The target was the bacterial ribonuclease P protein component.

Target sequence: MLHTTALTLNKEFKRAYYRGRNTATPLVVVYAVKNRMGCNRLGLTASRKIGKAVQRNRARRIMKEAYRLLEGEFPVGWDFVLVARTRTVHASTNDLIRALRQANRRLFQKS

Starting minibinder sequence: SMEDFYQIIADVTAAIEEGRVKGLAKRAANLLIKWMEKNGYSKKDVKRAKKILKVFVKNFNKLVGAGASAEAKKKEFRKAARKVFGDDD

This is the structural model for those sequences.
Amino acid sequence: MLHTTALTLNKEFKRAYYRGRNTATPLVVVYAVKNRMGCNRLGLTASRKIGKAVQRNRARRIMKEAYRLLEGEFPVGWDFVLVARTRTVHASTNDLIRALRQANRRLFQKS
Amino acid sequence: SMEDFYQIIADVTAAIEEGRVKGLAKRAANLLIKWMEKNGYSKKDVKRAKKILKVFVKNFNKLVGAGASAEAKKKEFRKAARKVFGDDD
């Protein structure tokens, strides 16, 4: 990670949900809220609705890896929360990269 | 768990964006109440949440019937979630 640390506090996750921008792709729901820290923070969620622990751990791993590979493309100074969907478990890291690029365009690019 | 809570929020967000809004507010309210009961909220907190979410269901359904934007519907849901859960804990 170049400039991203973990989101750890429930109130930080809630802030992204309540006050942030958001978009949904078939593979991931993304919440983004501006922070004042000069760096990014990343939260990853994969509930029991996704599957068993192995599937949830896989979903978190591939979302984290896709974010890591795209980190330089996201704006600096934002907290992100990535929420797995049921299809996430069966996706490749490359599929997630495509989904996160789409989310980035929807959240931050005016076209 | 808190991950289950975040998943409920995200599922509602996705449904609104994808236009799957029929009956969504009632289902979301029921899931949030069930989550609260499972996660140690007091009977008093659950009763308060039911009152707030009943108002949310009415308001959200009005937005659906009026053809309101996805953003307006998301804002209404977010407002309700903040009223129930925004403080803390």
């Amino acid at each position: 990670m170049l400039h991203t640390t973990a989101l750890t506090l429930n109130k930080e996750f809630k802030r992204a949900y309540y006050r942030g921008r958001n978009t949904a792709t078939p593979l991931v729901v993304v919440y983004a809220v501006k922070n004042r820290m000069g760096c990014n923070r990343l939260g990853l969620t994969a509930s029991r609705k996704i599957g068993k622990a192995v599937q949830r751990n896989r979903a978190r791993r591939i979302m984290k890896e896709a974010y890591r590979l795209l980190e330089g493309e996201f704006p600096v100074g934002w907290d992100f929360v990535l929420v797995a969907r049921t299809r996430t478990v069966h996706a490749s890291t490359n599929d997630l990269i495509r989904a996160l690029r789409q989310a980035n365009r929807r959240l931050f690019q005016k076209s | 768990s808190m991950e289950d809570f975040y998943q409920i929020i995200a599922d509602v967000t996705a449904a609104i964006e994808e236009g799957r809004v029929k009956g969504l507010a009632k289902r979301a309210a029921n899931l949030l109440i069930k989550w609260m009961e499972k996660n140690g909220y007091s009977k008093k907190d659950v009763k308060r949440a039911k009152k707030i979410l009943k108002v949310f269901v009415k308001n959200f359904n009005k937005l659906v019937g009026a053809g309101a934007s996805a953003e307006a519907k998301k804002k209404e849901f977010r407002k309700a979630a903040r009223k129930v859960f925004g403080d803390d804990d």

All structures and outcomes here were computed, with nothing measured in a laboratory.

With asparagine in place of Phe5, glutamate in place of Gln7 and methionine in place of Arg78, the binder was predicted to bind less avidly. In helix 1, Asn5 stayed peripheral, while Glu7 lost glutamine's hydrogen bond to the target's Ala84 backbone. In helix 4, Met78 still lay against target Tyr18 but gave up the bond to its backbone and the packing with Tyr17. No single edit could be blamed, and the starting design remained the current lead.

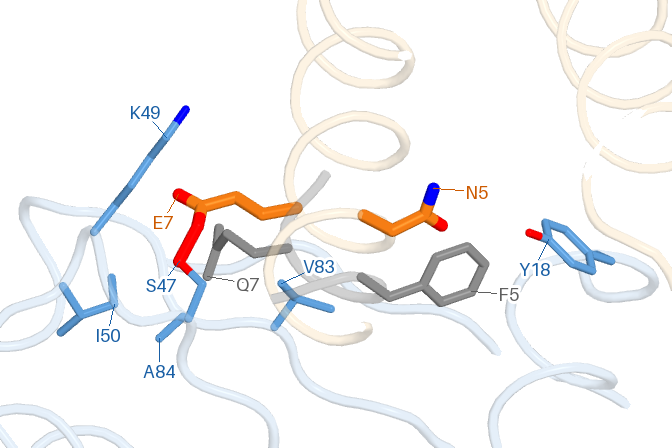
Glutamate in place of Gln7 and asparagine in place of Phe5, with old side chains gray, new ones orange and target residues, including Tyr18, Ser47 and Ala84, blue. Throughout, dashed lines are the polar contacts of just the one model drawn; the text goes by what most predictions agree on, which may be fewer bonds.

On the next prediction, histidine in place of Thr13 made binding little different. Like threonine, this helix 1 histidine rested against the target's Asn22 and Tyr31 and hydrogen-bonded to the tyrosine. The edit was not kept.

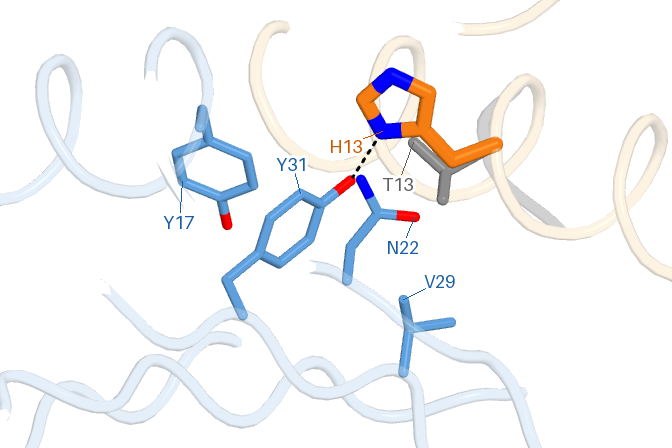
Histidine in place of Thr13, beside target Asn22 and Tyr31.

For modelled binding, lysine in place of Glu17 was harmful. From helix 1, the glutamate had formed a salt bridge with target Arg106 and hydrogen bonds to Thr23 and the Ala24 backbone. Lysine lost these and brought a positive charge near the arginine, a likely source of repulsion.

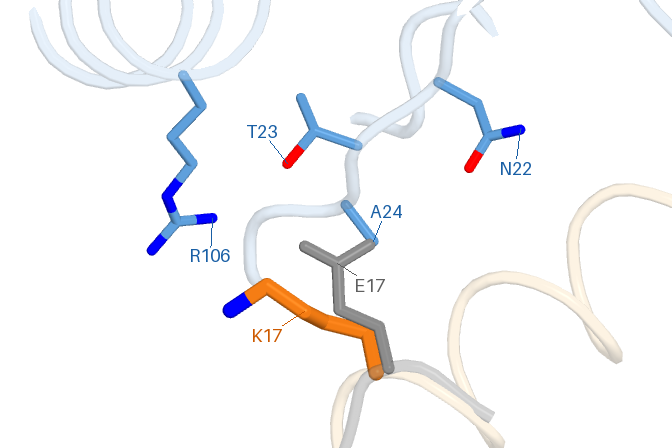
Lysine in place of Glu17, with target Thr23, Ala24 and Arg106.

Lysine in place of Glu18, when introduced into the current lead, shifted predicted binding unfavorably. The salt bridge to target Arg85 disappeared and lysine found no lasting partner, suggesting that this neighboring acid mattered too.

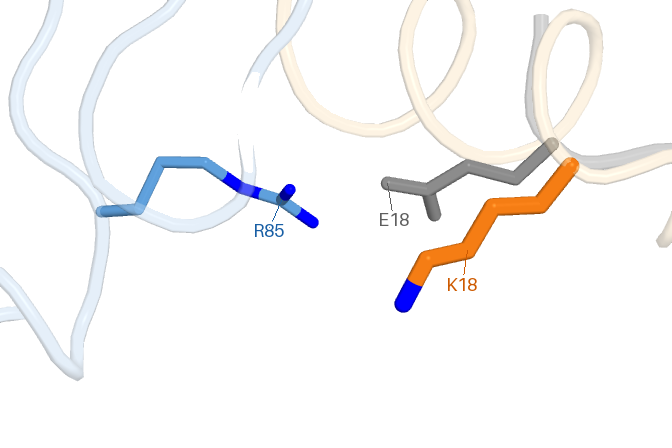
Lysine in place of Glu18, with target Arg85.

With arginine in place of Lys74, in helix 4, the binder was expected to bind far less avidly. Arginine preserved the charge and a hydrogen bond to target Asn22, but no longer packed against that residue. The binder's Glu17 also lost its hydrogen bonds to target Thr23 and Ala24, so the broader guanidinium group may have disturbed the fit along this strand.

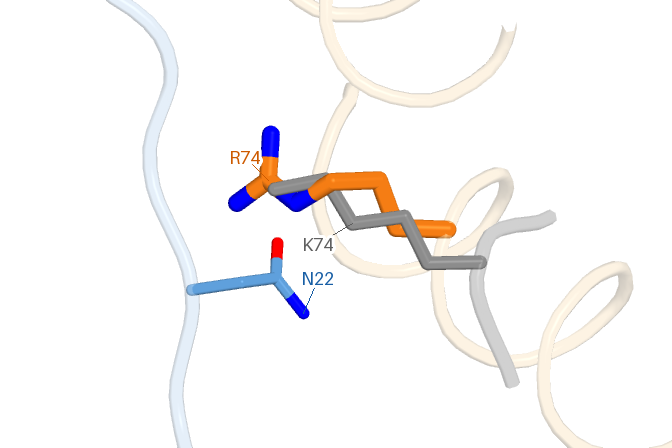
Arginine in place of Lys74, beside target Asn22.

The next step combined glutamine in place of Thr13 with lysine in place of both Arg48 and Arg78, and made predicted binding weaker. Gln13 kept threonine's contacts, and binder position 48, in helix 3, had no stable ones before or after. Lys78 bonded to the target's Gly20 backbone but let go of Tyr17 and Tyr18. That loss of aromatic packing was a plausible cause, though it was not tested alone.

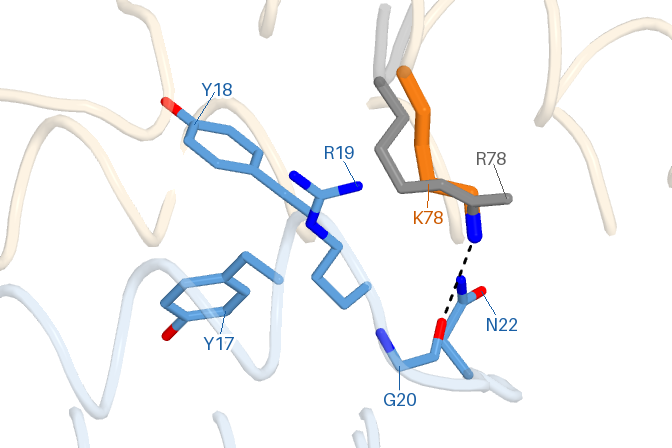
Lysine in place of Arg78, with target Tyr17, Tyr18 and Gly20.

Together, leucine in place of Ile9, aspartate in place of Glu17 and arginine in place of Glu18 were harmful to computed binding. Leu9 reproduced isoleucine's contacts in helix 1. Asp17, a carbon shorter than glutamate, held the target's Ala24 backbone but no longer reached Thr23 or Arg106, and Arg18 faced target Arg85 with a like charge. Both reach and charge probably contributed.

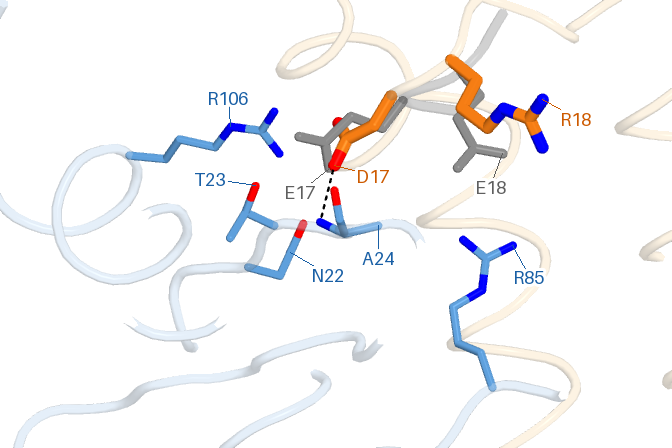
Aspartate in place of Glu17 and arginine in place of Glu18, with target Ala24, Arg85 and Arg106.

Valine in place of Ile9, asparagine in place of Asp11 and aspartate in place of Glu18, when placed in the current lead, shifted modelled binding unfavorably. Val9 packed against target Tyr17 and Tyr31, but the backbone hydrogen bond to Tyr31 was gone. Neutral Asn11 gave up the salt bridge to target Lys49, and the shorter Asp18 scarcely reached Arg85. The missing ion pairs offered a likely explanation, although their effects could not be separated.

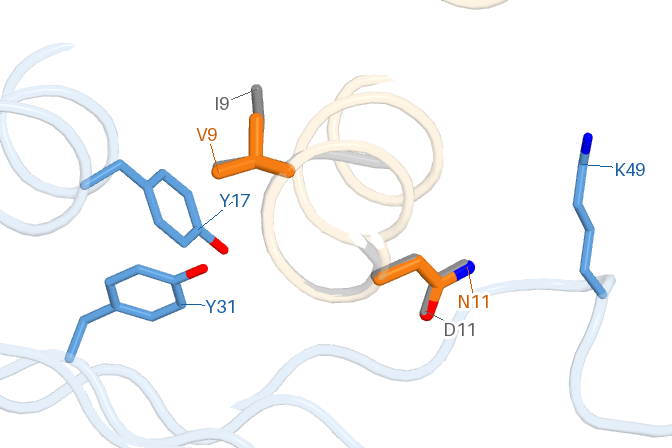
Valine in place of Ile9 and asparagine in place of Asp11, with target Tyr17, Tyr31 and Lys49.

With glutamate in place of Asp4, the binder was predicted to bind much as before. Aspartate had made a salt bridge and a backbone hydrogen bond with target Arg48, whereas glutamate only grazed Ser47. This pairing near the start of helix 1 therefore seemed dispensable. The starting design was still the current lead.

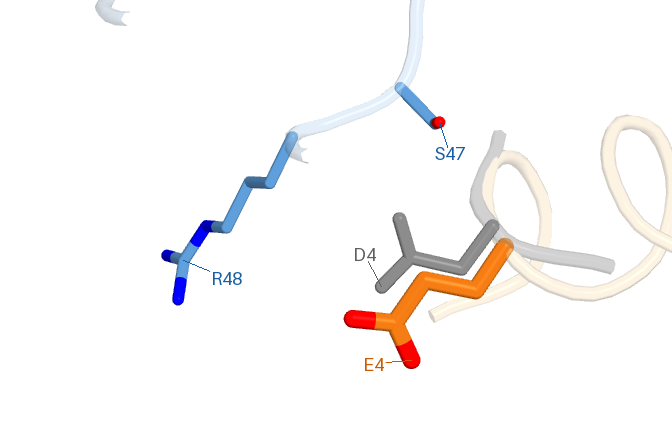
Glutamate in place of Asp4, with target Ser47 and Arg48.

On the following prediction, glutamine in place of Arg78 made binding stronger, and this variant became the current lead. Arginine had lain against target Tyr17 and Tyr18 and bonded to the Tyr18 backbone. Glutamine kept the Tyr18 packing and bonded instead to the backbones of Tyr17 and Gly20. A compact, neutral amide may have suited the end of this target helix by combining packing with backbone bonding, as neither methionine nor lysine had done.

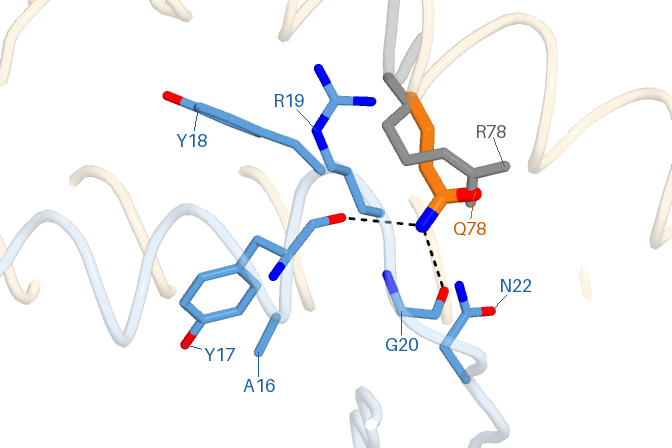
Glutamine in place of Arg78, with target Tyr17, Tyr18 and Gly20.

For predicted binding, lysine in place of Arg27 was essentially inconsequential, and it was not retained. Neither side chain engaged the target steadily from this site in helix 2.

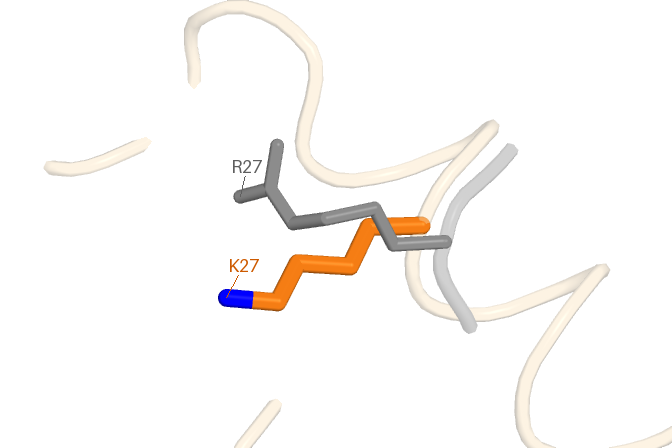
Lysine in place of Arg27, with no target residue near enough to be drawn.

Isoleucine in place of Phe85, in helix 4 of the current lead, shifted computed binding unfavorably. The phenyl ring had rested on target Tyr18, which the smaller, branched isoleucine only brushed. The binder's Phe5 and Ile9 also lost their packing with target Tyr18 and Tyr17, respectively, suggesting a looser fit around the tyrosines.

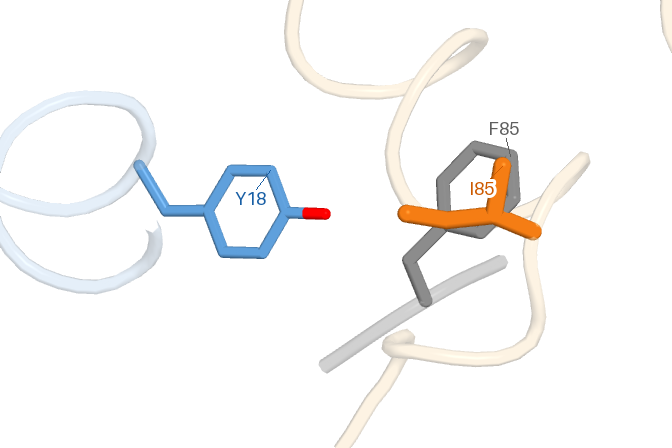
Isoleucine in place of Phe85, beside target Tyr18.

With leucine in place of both Ile9 and Glu17, and tyrosine in place of Glu18, the binder was expected to bind far less avidly. Leu9 again behaved like isoleucine. Leu17 still lay against target Thr23 and Ala24, but its hydrocarbon side chain could neither hydrogen-bond nor pair with Arg106, and the binder's new Tyr18 merely skimmed target Arg85 and the stretch from Ala24 to Pro26. Bulk apparently could not stand in for the acids.

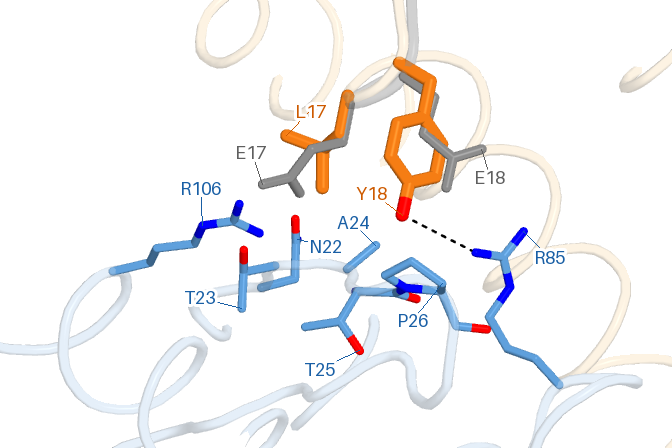
Leucine in place of Glu17 and tyrosine in place of Glu18, with target Thr23, Ala24, Arg85 and Arg106.

Histidine in place of Thr13, now alongside Gln78, made predicted binding stronger and was carried forward. The ring kept threonine's contacts with target Asn22 and Tyr31, though not Val29. Elsewhere, the binder's Tyr6 and Ile9 gained packing with target Lys14 and Tyr18, respectively, while each lost a hydrogen bond. These exchanges did not clearly explain the gain, but the earlier neutral result suggested that histidine's value depended on Gln78.

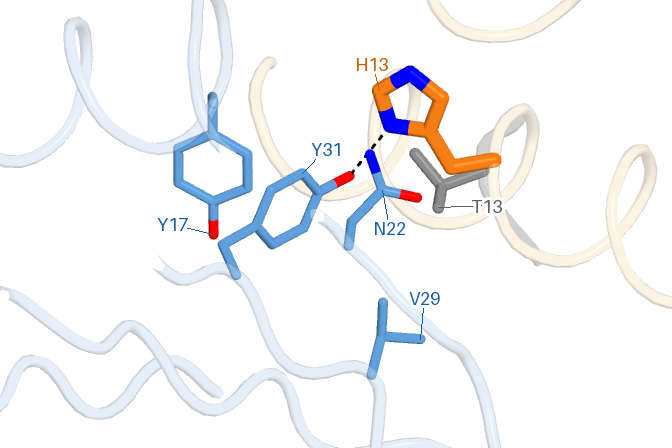
Histidine in place of Thr13, with target Asn22, Val29 and Tyr31.

For modelled binding, glutamine in place of Lys74 was very harmful. Glutamine retained a hydrogen bond to target Asn22 but lost lysine's packing against it and the bond to its backbone. Since arginine had also fared poorly, lysine's slender shape and terminal amine probably mattered more than charge alone.

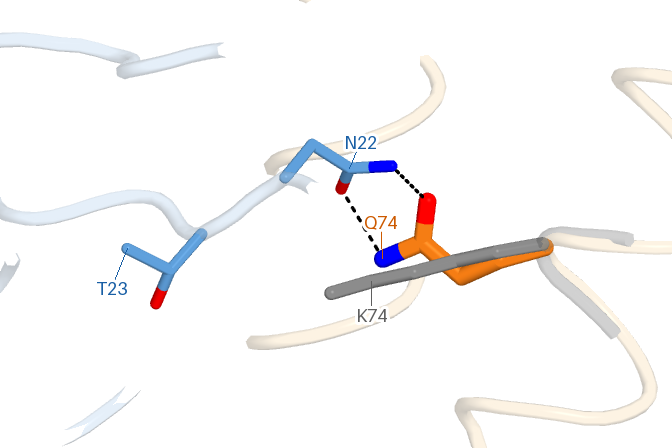
Glutamine in place of Lys74, with target Asn22 and Thr23.

Isoleucine in place of Phe5, leucine in place of Ala81 and glutamate in place of Phe85 together shifted predicted binding favorably, and all entered the current lead. Ile5 largely withdrew from target Tyr18, while Leu81 in helix 4 offered that ring a larger nonpolar surface than alanine had. Phe85 had by now been only lightly touching target Lys14 and Tyr18, whereas Glu85 formed a salt bridge with the lysine and lay against the tyrosine. Either helix 4 edit could have helped, but neither was tested alone.

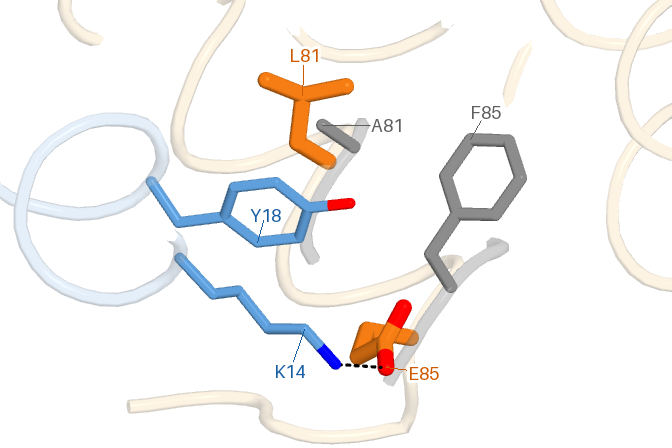
Glutamate in place of Phe85 and leucine in place of Ala81, with target Lys14 and Tyr18.

With glutamate in place of Asp4 in this new background, the binder was expected to bind about as before. The salt bridge to target Arg48 was again lost at no evident cost, and the edit was set aside.

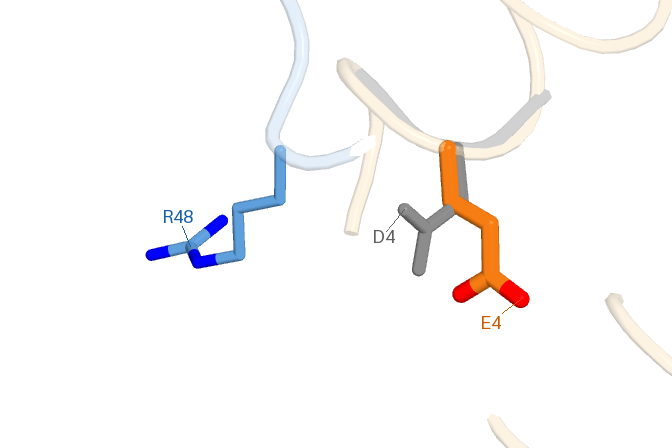
Glutamate in place of Asp4, with target Arg48.

The best design overall thus carried Ile5, His13, Gln78, Leu81 and Glu85. Its predicted binding was far better than that of the start, and its interface was modelled with confidence.

Final sequence: SMEDIYQIIADVHAAIEEGRVKGLAKRAANLLIKWMEKNGYSKKDVKRAKKILKVFVKNFNKLVGAGASAEAKKKEFQKALRKVEGDDD

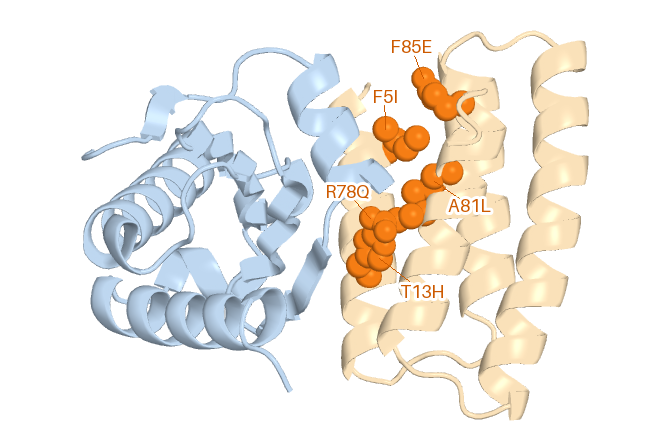
The final complex, with the target pale blue, the binder pale orange and the side chains that differ from the start as orange spheres.

Against this target, the predictions favored an acidic helix 1, with Glu17 and Glu18 reaching target Arg106 and Arg85 and, less certainly, Asp11 meeting Lys49. The binder's Tyr6, Ile9 and Ala10 supplied packing against target Phe13, Tyr17 and Val83. In helix 4, they favored lysine at 74 against target Asn22 and glutamine at 78 against the Tyr17 and Gly20 backbones. With Gln78 present, histidine was preferred at binder position 13. Leu81 and Glu85, around target Tyr18 and Lys14, were favored as a group with Ile5.

The predictions tolerated conservative edits at binder positions 4 and 27. They disfavored arginine or glutamine at 74, isoleucine at 85, and designs that reversed, removed or shortened the acidic side chains at 17 and 18.